Student: The target is an FCP1 homology domain-containing protein from Pentapetalae: MIKPSIYGLMMNFYVLKRPGVDEFLEAISKKYEVVVFTAGLEPYASLLLDILDPKGLISHRLYRYSCKQLGRGRFIKDLSKIGRDLKQVVIVDDNPKSYTLQPANAIPIKRFEDDIEDRELEKLMVFFERNCDGFKDMRDAVKQYLDGNDTMRQTLSL

The starting design is a 64-residue minibinder: VILFLSDDDDDDDEFPPLRGPVFRMVPADDPDFRRRLERFAEAGNYFEITIKKDGDEASASVHR

The predicted pose of the binder on its target:
Amino acid sequence: MIKPSIYGLMMNFYVLKRPGVDEFLEAISKKYEVVVFTAGLEPYASLLLDILDPKGLISHRLYRYSCKQLGRGRFIKDLSKIGRDLKQVVIVDDNPKSYTLQPANAIPIKRFEDDIEDRELEKLMVFFERNCDGFKDMRDAVKQYLDGNDTMRQTLSL
Amino acid sequence: VILFLSDDDDDDDEFPPLRGPVFRMVPADDPDFRRRLERFAEAGNYFEITIKKDGDEASASVHR
């Protein structure tokens, strides 16, 4: 067996953390099982996640092997394979192709680029802390959130 | 119950810059990005990382 690189391949990256991510993880992990589901390869993505989550607030990590691959570079996150009841699962993803198998479980989020004033995680924290409490099936909570647009942040009296 | 990260789905490289709902990796040699990092650095929402790959094993180091 041959090691492909004795010198190592070295790559330098800037890592931008979406505003509010540390507060979001801290708050959400107290009430929810937080799972990362990435199409990244484990030897690579695990290094980043160790740095992003030094407190270990992420309960489980799923990597590329756990995704369903459809063609070149297309990875689908099949929520039916994660060992949890779909009534209790919400996926937050900026890539609609990732959740095509269970769109009712998905909250689309604006792609994070470089806006230091982004407040999308703050909005999600309100949803997870306040708006989910009255639902036995999270897919209903997601539907109400998405149907409501701005009204989702108001009262959910029914 | 669950929060997920998503990757760039046009991936021909073994080590593409990862991104998701909560973070974004940018190659450190991207000249367009240098000016925008100052506000992230001031807010503490930024770090620099070197990833070293040796076959199927990898290591990372964080820079200030």

Where does it sit?

Tutor: It pairs with the target's strand around F13 and V15, covers a hydrophobic helix face at Y44 and L48, and lays its N-terminal strand near target F37 and I91. Structures and outcomes here are all computed predictions, not measurements. Each variant is compared with the incumbent, the best design so far.

Student: Take L5V with I51T, both in binder strands. L5 grazes target F37, while I51 rests against target F13 and Y44.

Tutor: Predicted affinity falls. V5 gains contact with target F37 and I91, but T51 loses Y44. Polar threonine may suit that aromatic patch less well.

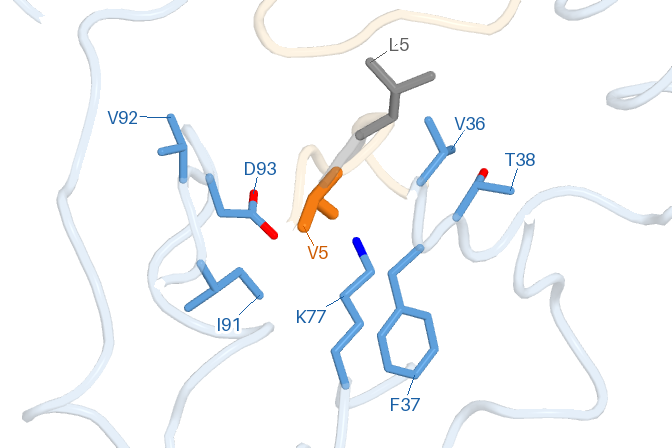
L5V near target F37 and I91, with the old side chain gray, the new one orange and target residues blue. Dashes in these pictures mark polar contacts in a single prediction; a bond that most other predictions lack is treated as absent in the text.

Student: What about L37D in the binder's helix and E48D in its third strand? Both old residues touch target Y14.

Tutor: Predicted binding is about the same, so the incumbent stays. D48 keeps Y14 and D37 meets target I116 instead. Binder F33 now touches Y14, perhaps compensating.

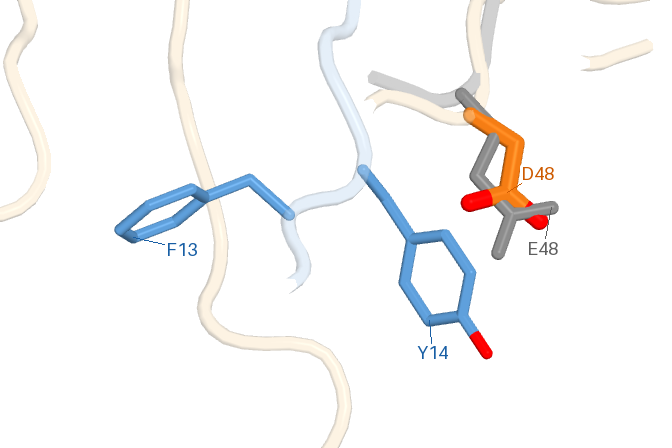
E48D beside target F13 and Y14.

Student: And D7M with L18F, in the binder's long loop? D7 barely reaches target T38 and A39; L18 lies against target Y44, A45 and L48.

Tutor: This is predicted to strengthen binding, and becomes the incumbent. M7 nestles against target V36, T38, A45 and L49 and pairs its backbone with F37. F18 keeps leucine's partners and adds target G40. Both plausibly bury more nonpolar surface, though their shares can't be separated.

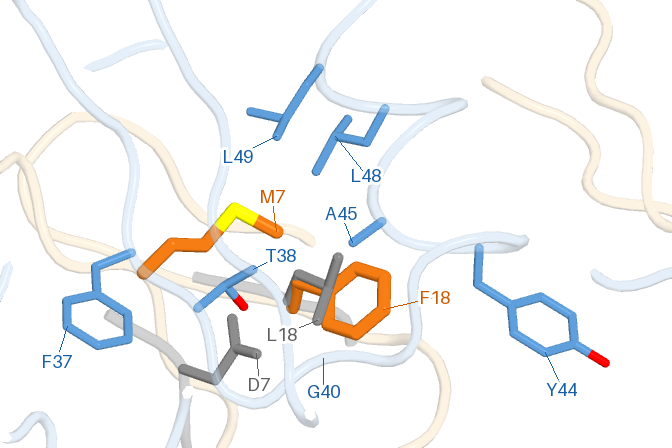
D7M and L18F among target F37, Y44, A45 and L49, with the old binder laid onto the new pose.

Student: Now V1T with R19I? Terminal V1 touches target Y32, Q88 and M138. In the loop, R19 forms a salt bridge with target E113 and hydrogen-bonds to F112's backbone.

Tutor: Predicted affinity falls sharply. T1 hydrogen-bonds to Q88, but I19 retains only a contact with target R111. Losing arginine's polar links is a likely cost.

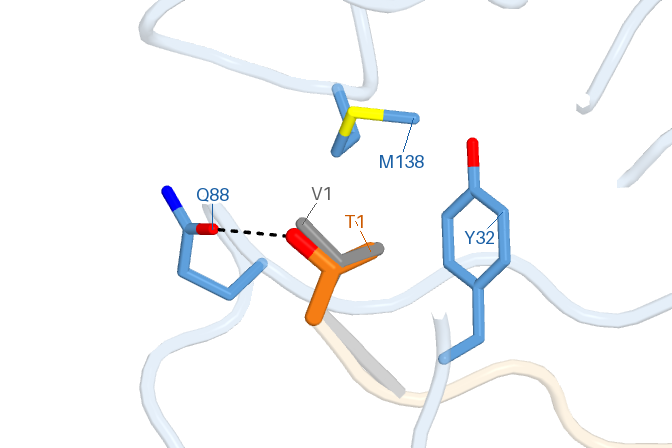
V1T beside target Y32, Q88 and M138.

Student: How about N45R with K53L? Loop residue N45 touches and hydrogen-bonds to target K17, and strand residue K53 pairs its backbone with target L9.

Tutor: They are predicted to weaken binding. L53 adds target M11 and Y44, but R45 keeps only the backbone pairing. Asparagine's lost side-chain hydrogen bond may matter.

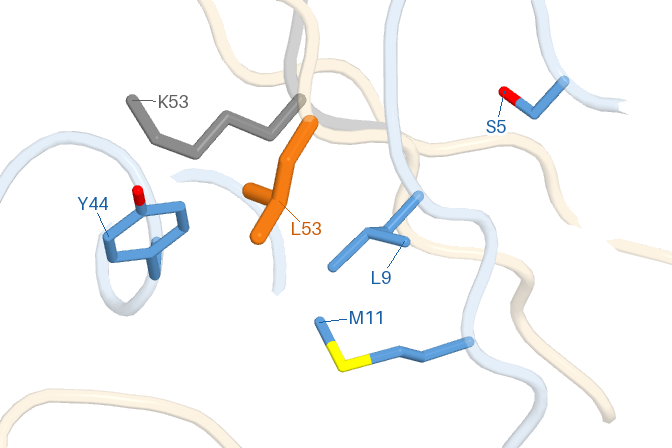
K53L near target L9, M11 and Y44.

Student: Suppose K53H comes with D13K, whose loop aspartate only brushes target A39, G40 and R64.

Tutor: Predicted affinity hardly moves, and neither is kept. H53 gains contact with target I6 and a hydrogen bond to Y44, though binder contacts elsewhere slip. K13 stays peripheral, which may explain why reversing the charge is tolerated.

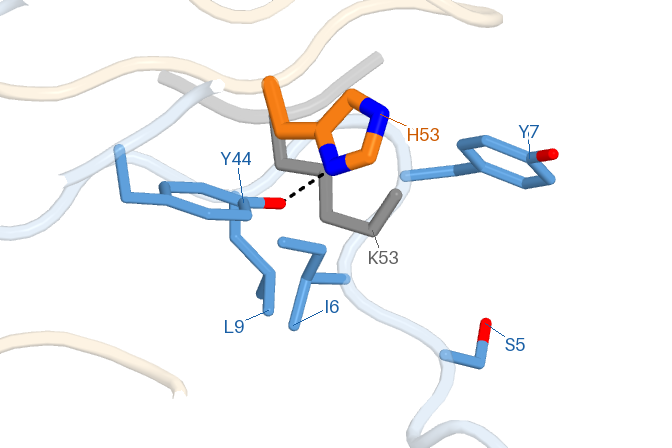
K53H near target I6, L9 and Y44.

Student: What of P21K with V62A? Loop residue P21 sits against target V92 and I109, and V62, in the last strand, meets target I51.

Tutor: Binding is predicted to weaken. K21 forms salt bridges with target D93 and D94 but leaves its hydrophobic partners, and A62 loses steady contact. The new charge pairs apparently don't repay the lost packing.

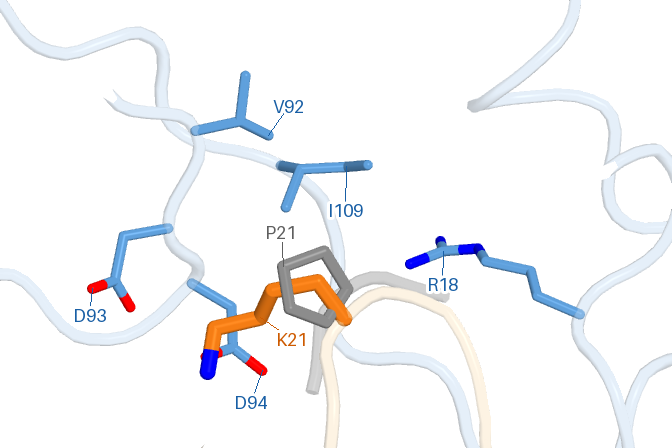
P21K among target V92, D93, D94 and I109.

Student: And P21Q with I2A? In the first strand, I2 contacts target E33, V35 and R84.

Tutor: The predicted loss of affinity is large. A2 keeps only backbone pairing, while Q21 hydrogen-bonds to target D94 but loses V92. Both give up packing, and proline's rigidity may also be missed.

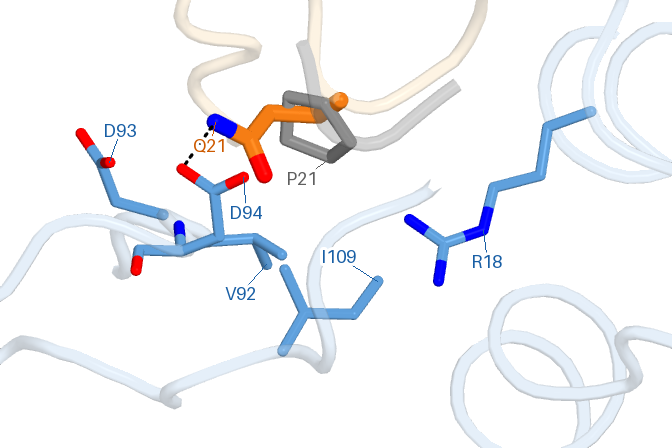
P21Q among target V92, D94 and I109.

Student: Consider L5D with K52F. L5 now lies against target F24, V34 and V92, pairing with V35 and F37. Strand residue K52 touches target M10.

Tutor: They are predicted to weaken binding greatly. F52 still touches M10. D5 loses those hydrophobic contacts and its strand pairing, forming a salt bridge with target K77 close to negative D93. The charge probably disrupts this strand's fit.

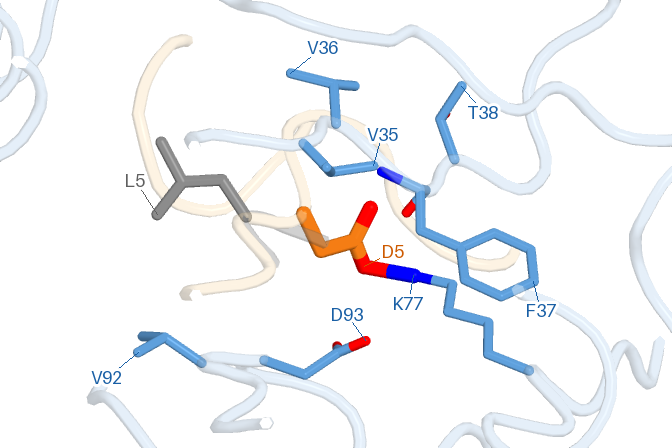
L5D near target F37, K77 and D93.

Student: What happens with F4T and D8S? Strand residue F4 sits among target V35, F37, L62, I82, V89 and I91; loop residue D8 makes a salt bridge with target K77.

Tutor: Predicted affinity drops. T4's side chain reaches only F37 and I91, and S8 trades the salt bridge for a hydrogen bond to target D94. Threonine seems too small for the pocket, though either substitution could contribute.

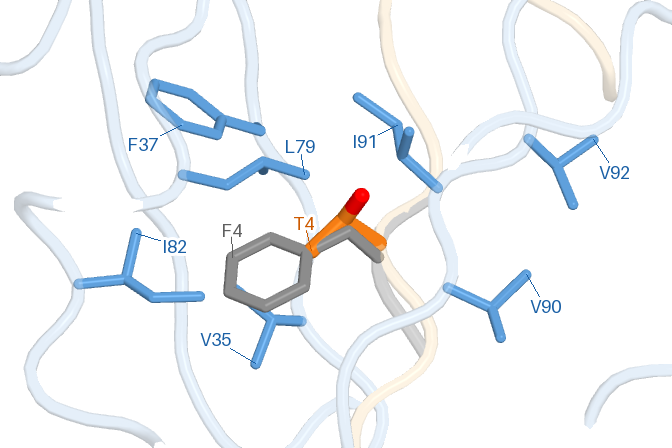
F4T among target V35, F37, I82 and I91.

Student: How do I2G and N45G fare, replacing the side chains beside target V35 and K17, respectively?

Tutor: Weaker binding is predicted. Both glycines retain backbone pairing, but the side-chain contacts vanish, and added flexibility may cost something too.

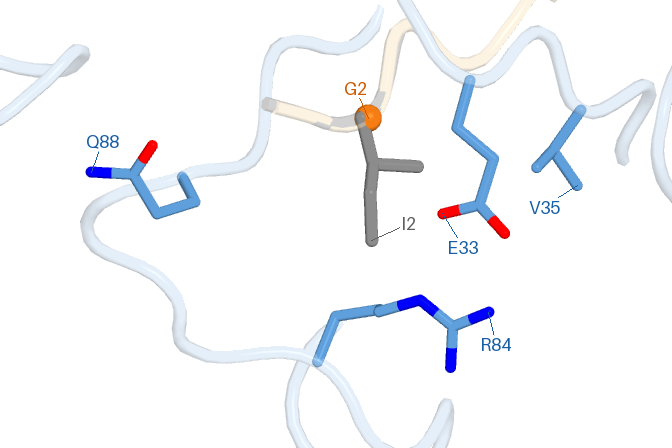
I2G near target E33, V35 and R84.

Student: Then V1P with D9A? V1 still touches target Y32, Q88 and M138, while loop residue D9 has no steady partner.

Tutor: Predicted affinity rises, making this the incumbent. P1 keeps Y32 and backbone pairing with target E33 but loses Q88 and M138, and A9 has no steady partner either. These contacts don't explain the gain.

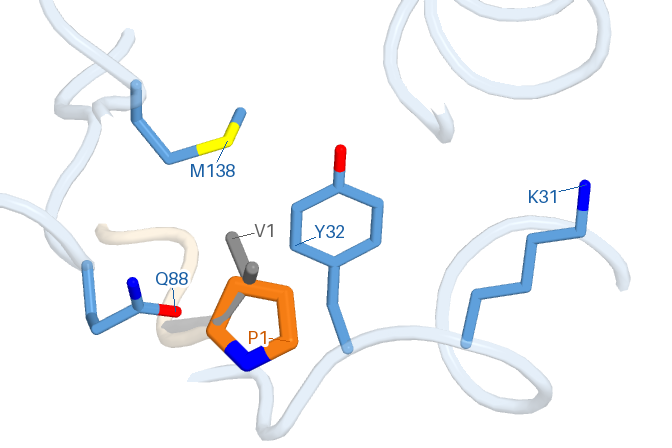
V1P near target Y32, Q88 and M138.

Student: What about F23Y with K53F? In the second strand, F23 rests on target L48 and L52. K53 now touches target Y44 besides pairing with L9.

Tutor: The pair is predicted to weaken binding. Y23 keeps both leucines, while F53 swaps Y44 for target L9 and M11. A hydroxyl may be unwelcome beside the leucines, but the cause is unclear.

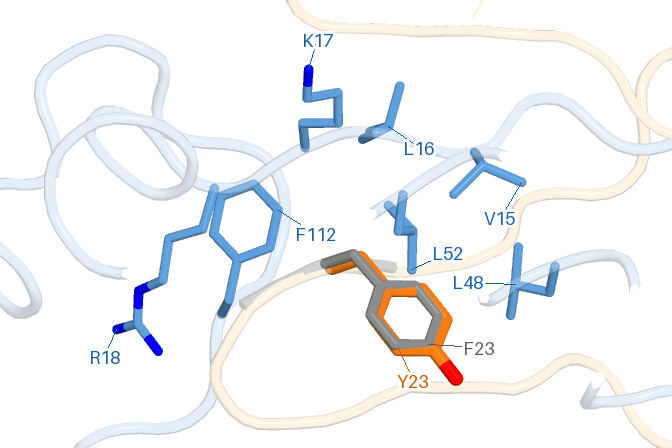
F23Y beside target L48 and L52.

Student: And I2V with K52R, at the positions touching target V35 and M10, respectively?

Tutor: Predicted binding is essentially unchanged, and the incumbent stands. Both keep their contacts. Valine, branched like isoleucine, seems to preserve the packing that alanine and glycine lose.

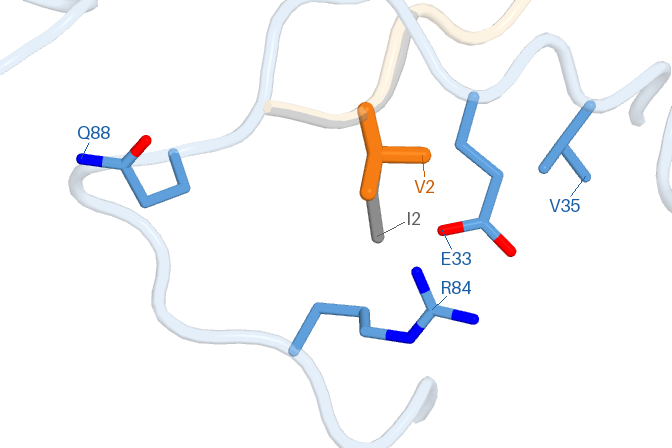
I2V near target E33, V35 and R84.

Student: Take M25R with S59L, both in strands. M25 lies against target F13 and L48, and S59 skims target L47.

Tutor: Predicted affinity falls steeply. R25 keeps F13 but loses L48, and L59 finds no steady partner. A charge in this hydrophobic patch is the likelier problem.

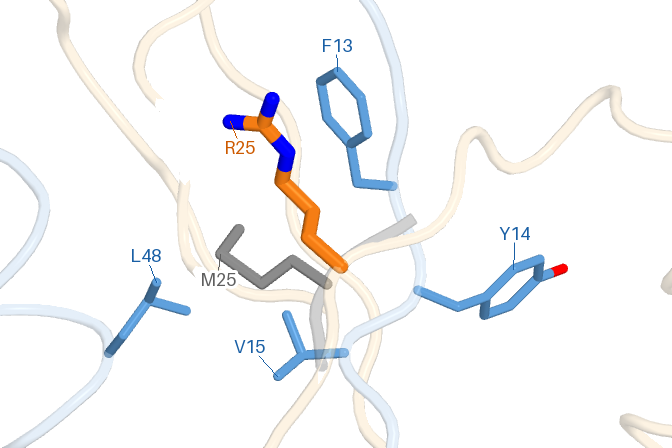
M25R near target F13 and L48.

Student: What do Y46A and A58V do? These strand residues touch the target too: Y46 at Y14, and A58 at P43 and Y44.

Tutor: They are predicted to strengthen binding, and both are kept. A46 only grazes target V15, while V58 settles against target L47. Valine may fit that helix face better, but neither substitution is isolated.

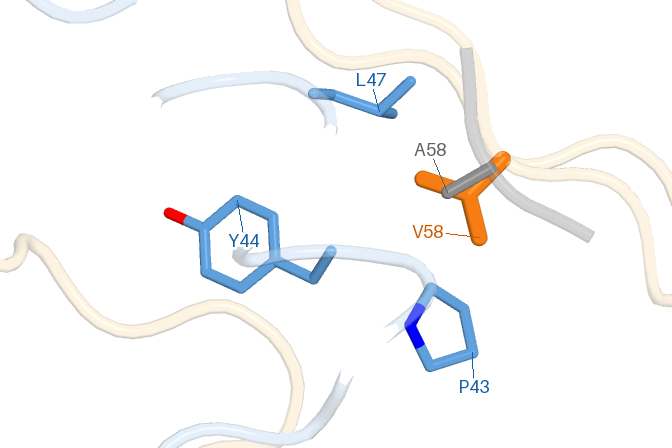
A58V near target P43, Y44 and L47.

Student: Which design is best overall?

Tutor: The one carrying V1P, D7M, D9A, L18F, Y46A and A58V, predicted to bind far better than the start: PILFLSMDADDDDEFPPFRGPVFRMVPADDPDFRRRLERFAEAGNAFEITIKKDGDEVSASVHR

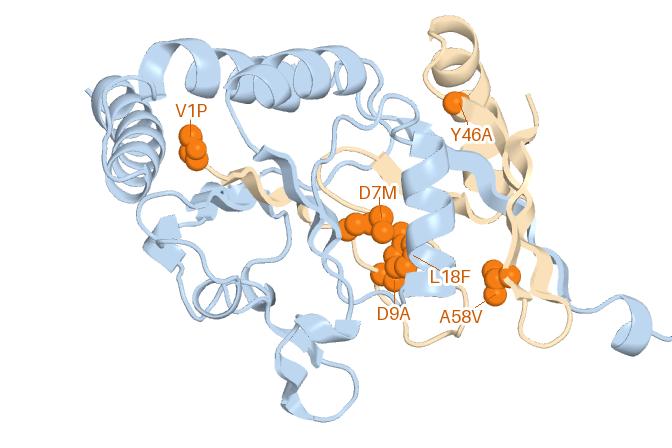
The final complex, with the target pale blue, the binder pale orange and side chains that differ from the start as orange spheres.

Student: So what does this target want?

Tutor: With substitutions made in pairs, single-position lessons remain inferences. The predictions favor backbone pairing along target E33 to F37, Q88 to V92 and L9 to K17, backed by hydrophobic side chains. On the binder's first strand, that means isoleucine or valine at 2, a large ring at 4 and leucine at 5. Binder M7, F18, F23, M25, I51 and V58 cover the target helix from Y44 to L52, and P21 suits target V92 and I109. Polar groups belong where they have partners, as binder R19 has in target E113 and N45 in target K17. The predictions argue against stripping side chains from binder positions 2 and 4, or putting charges at 5, 21 or 25, even when a salt bridge is on offer.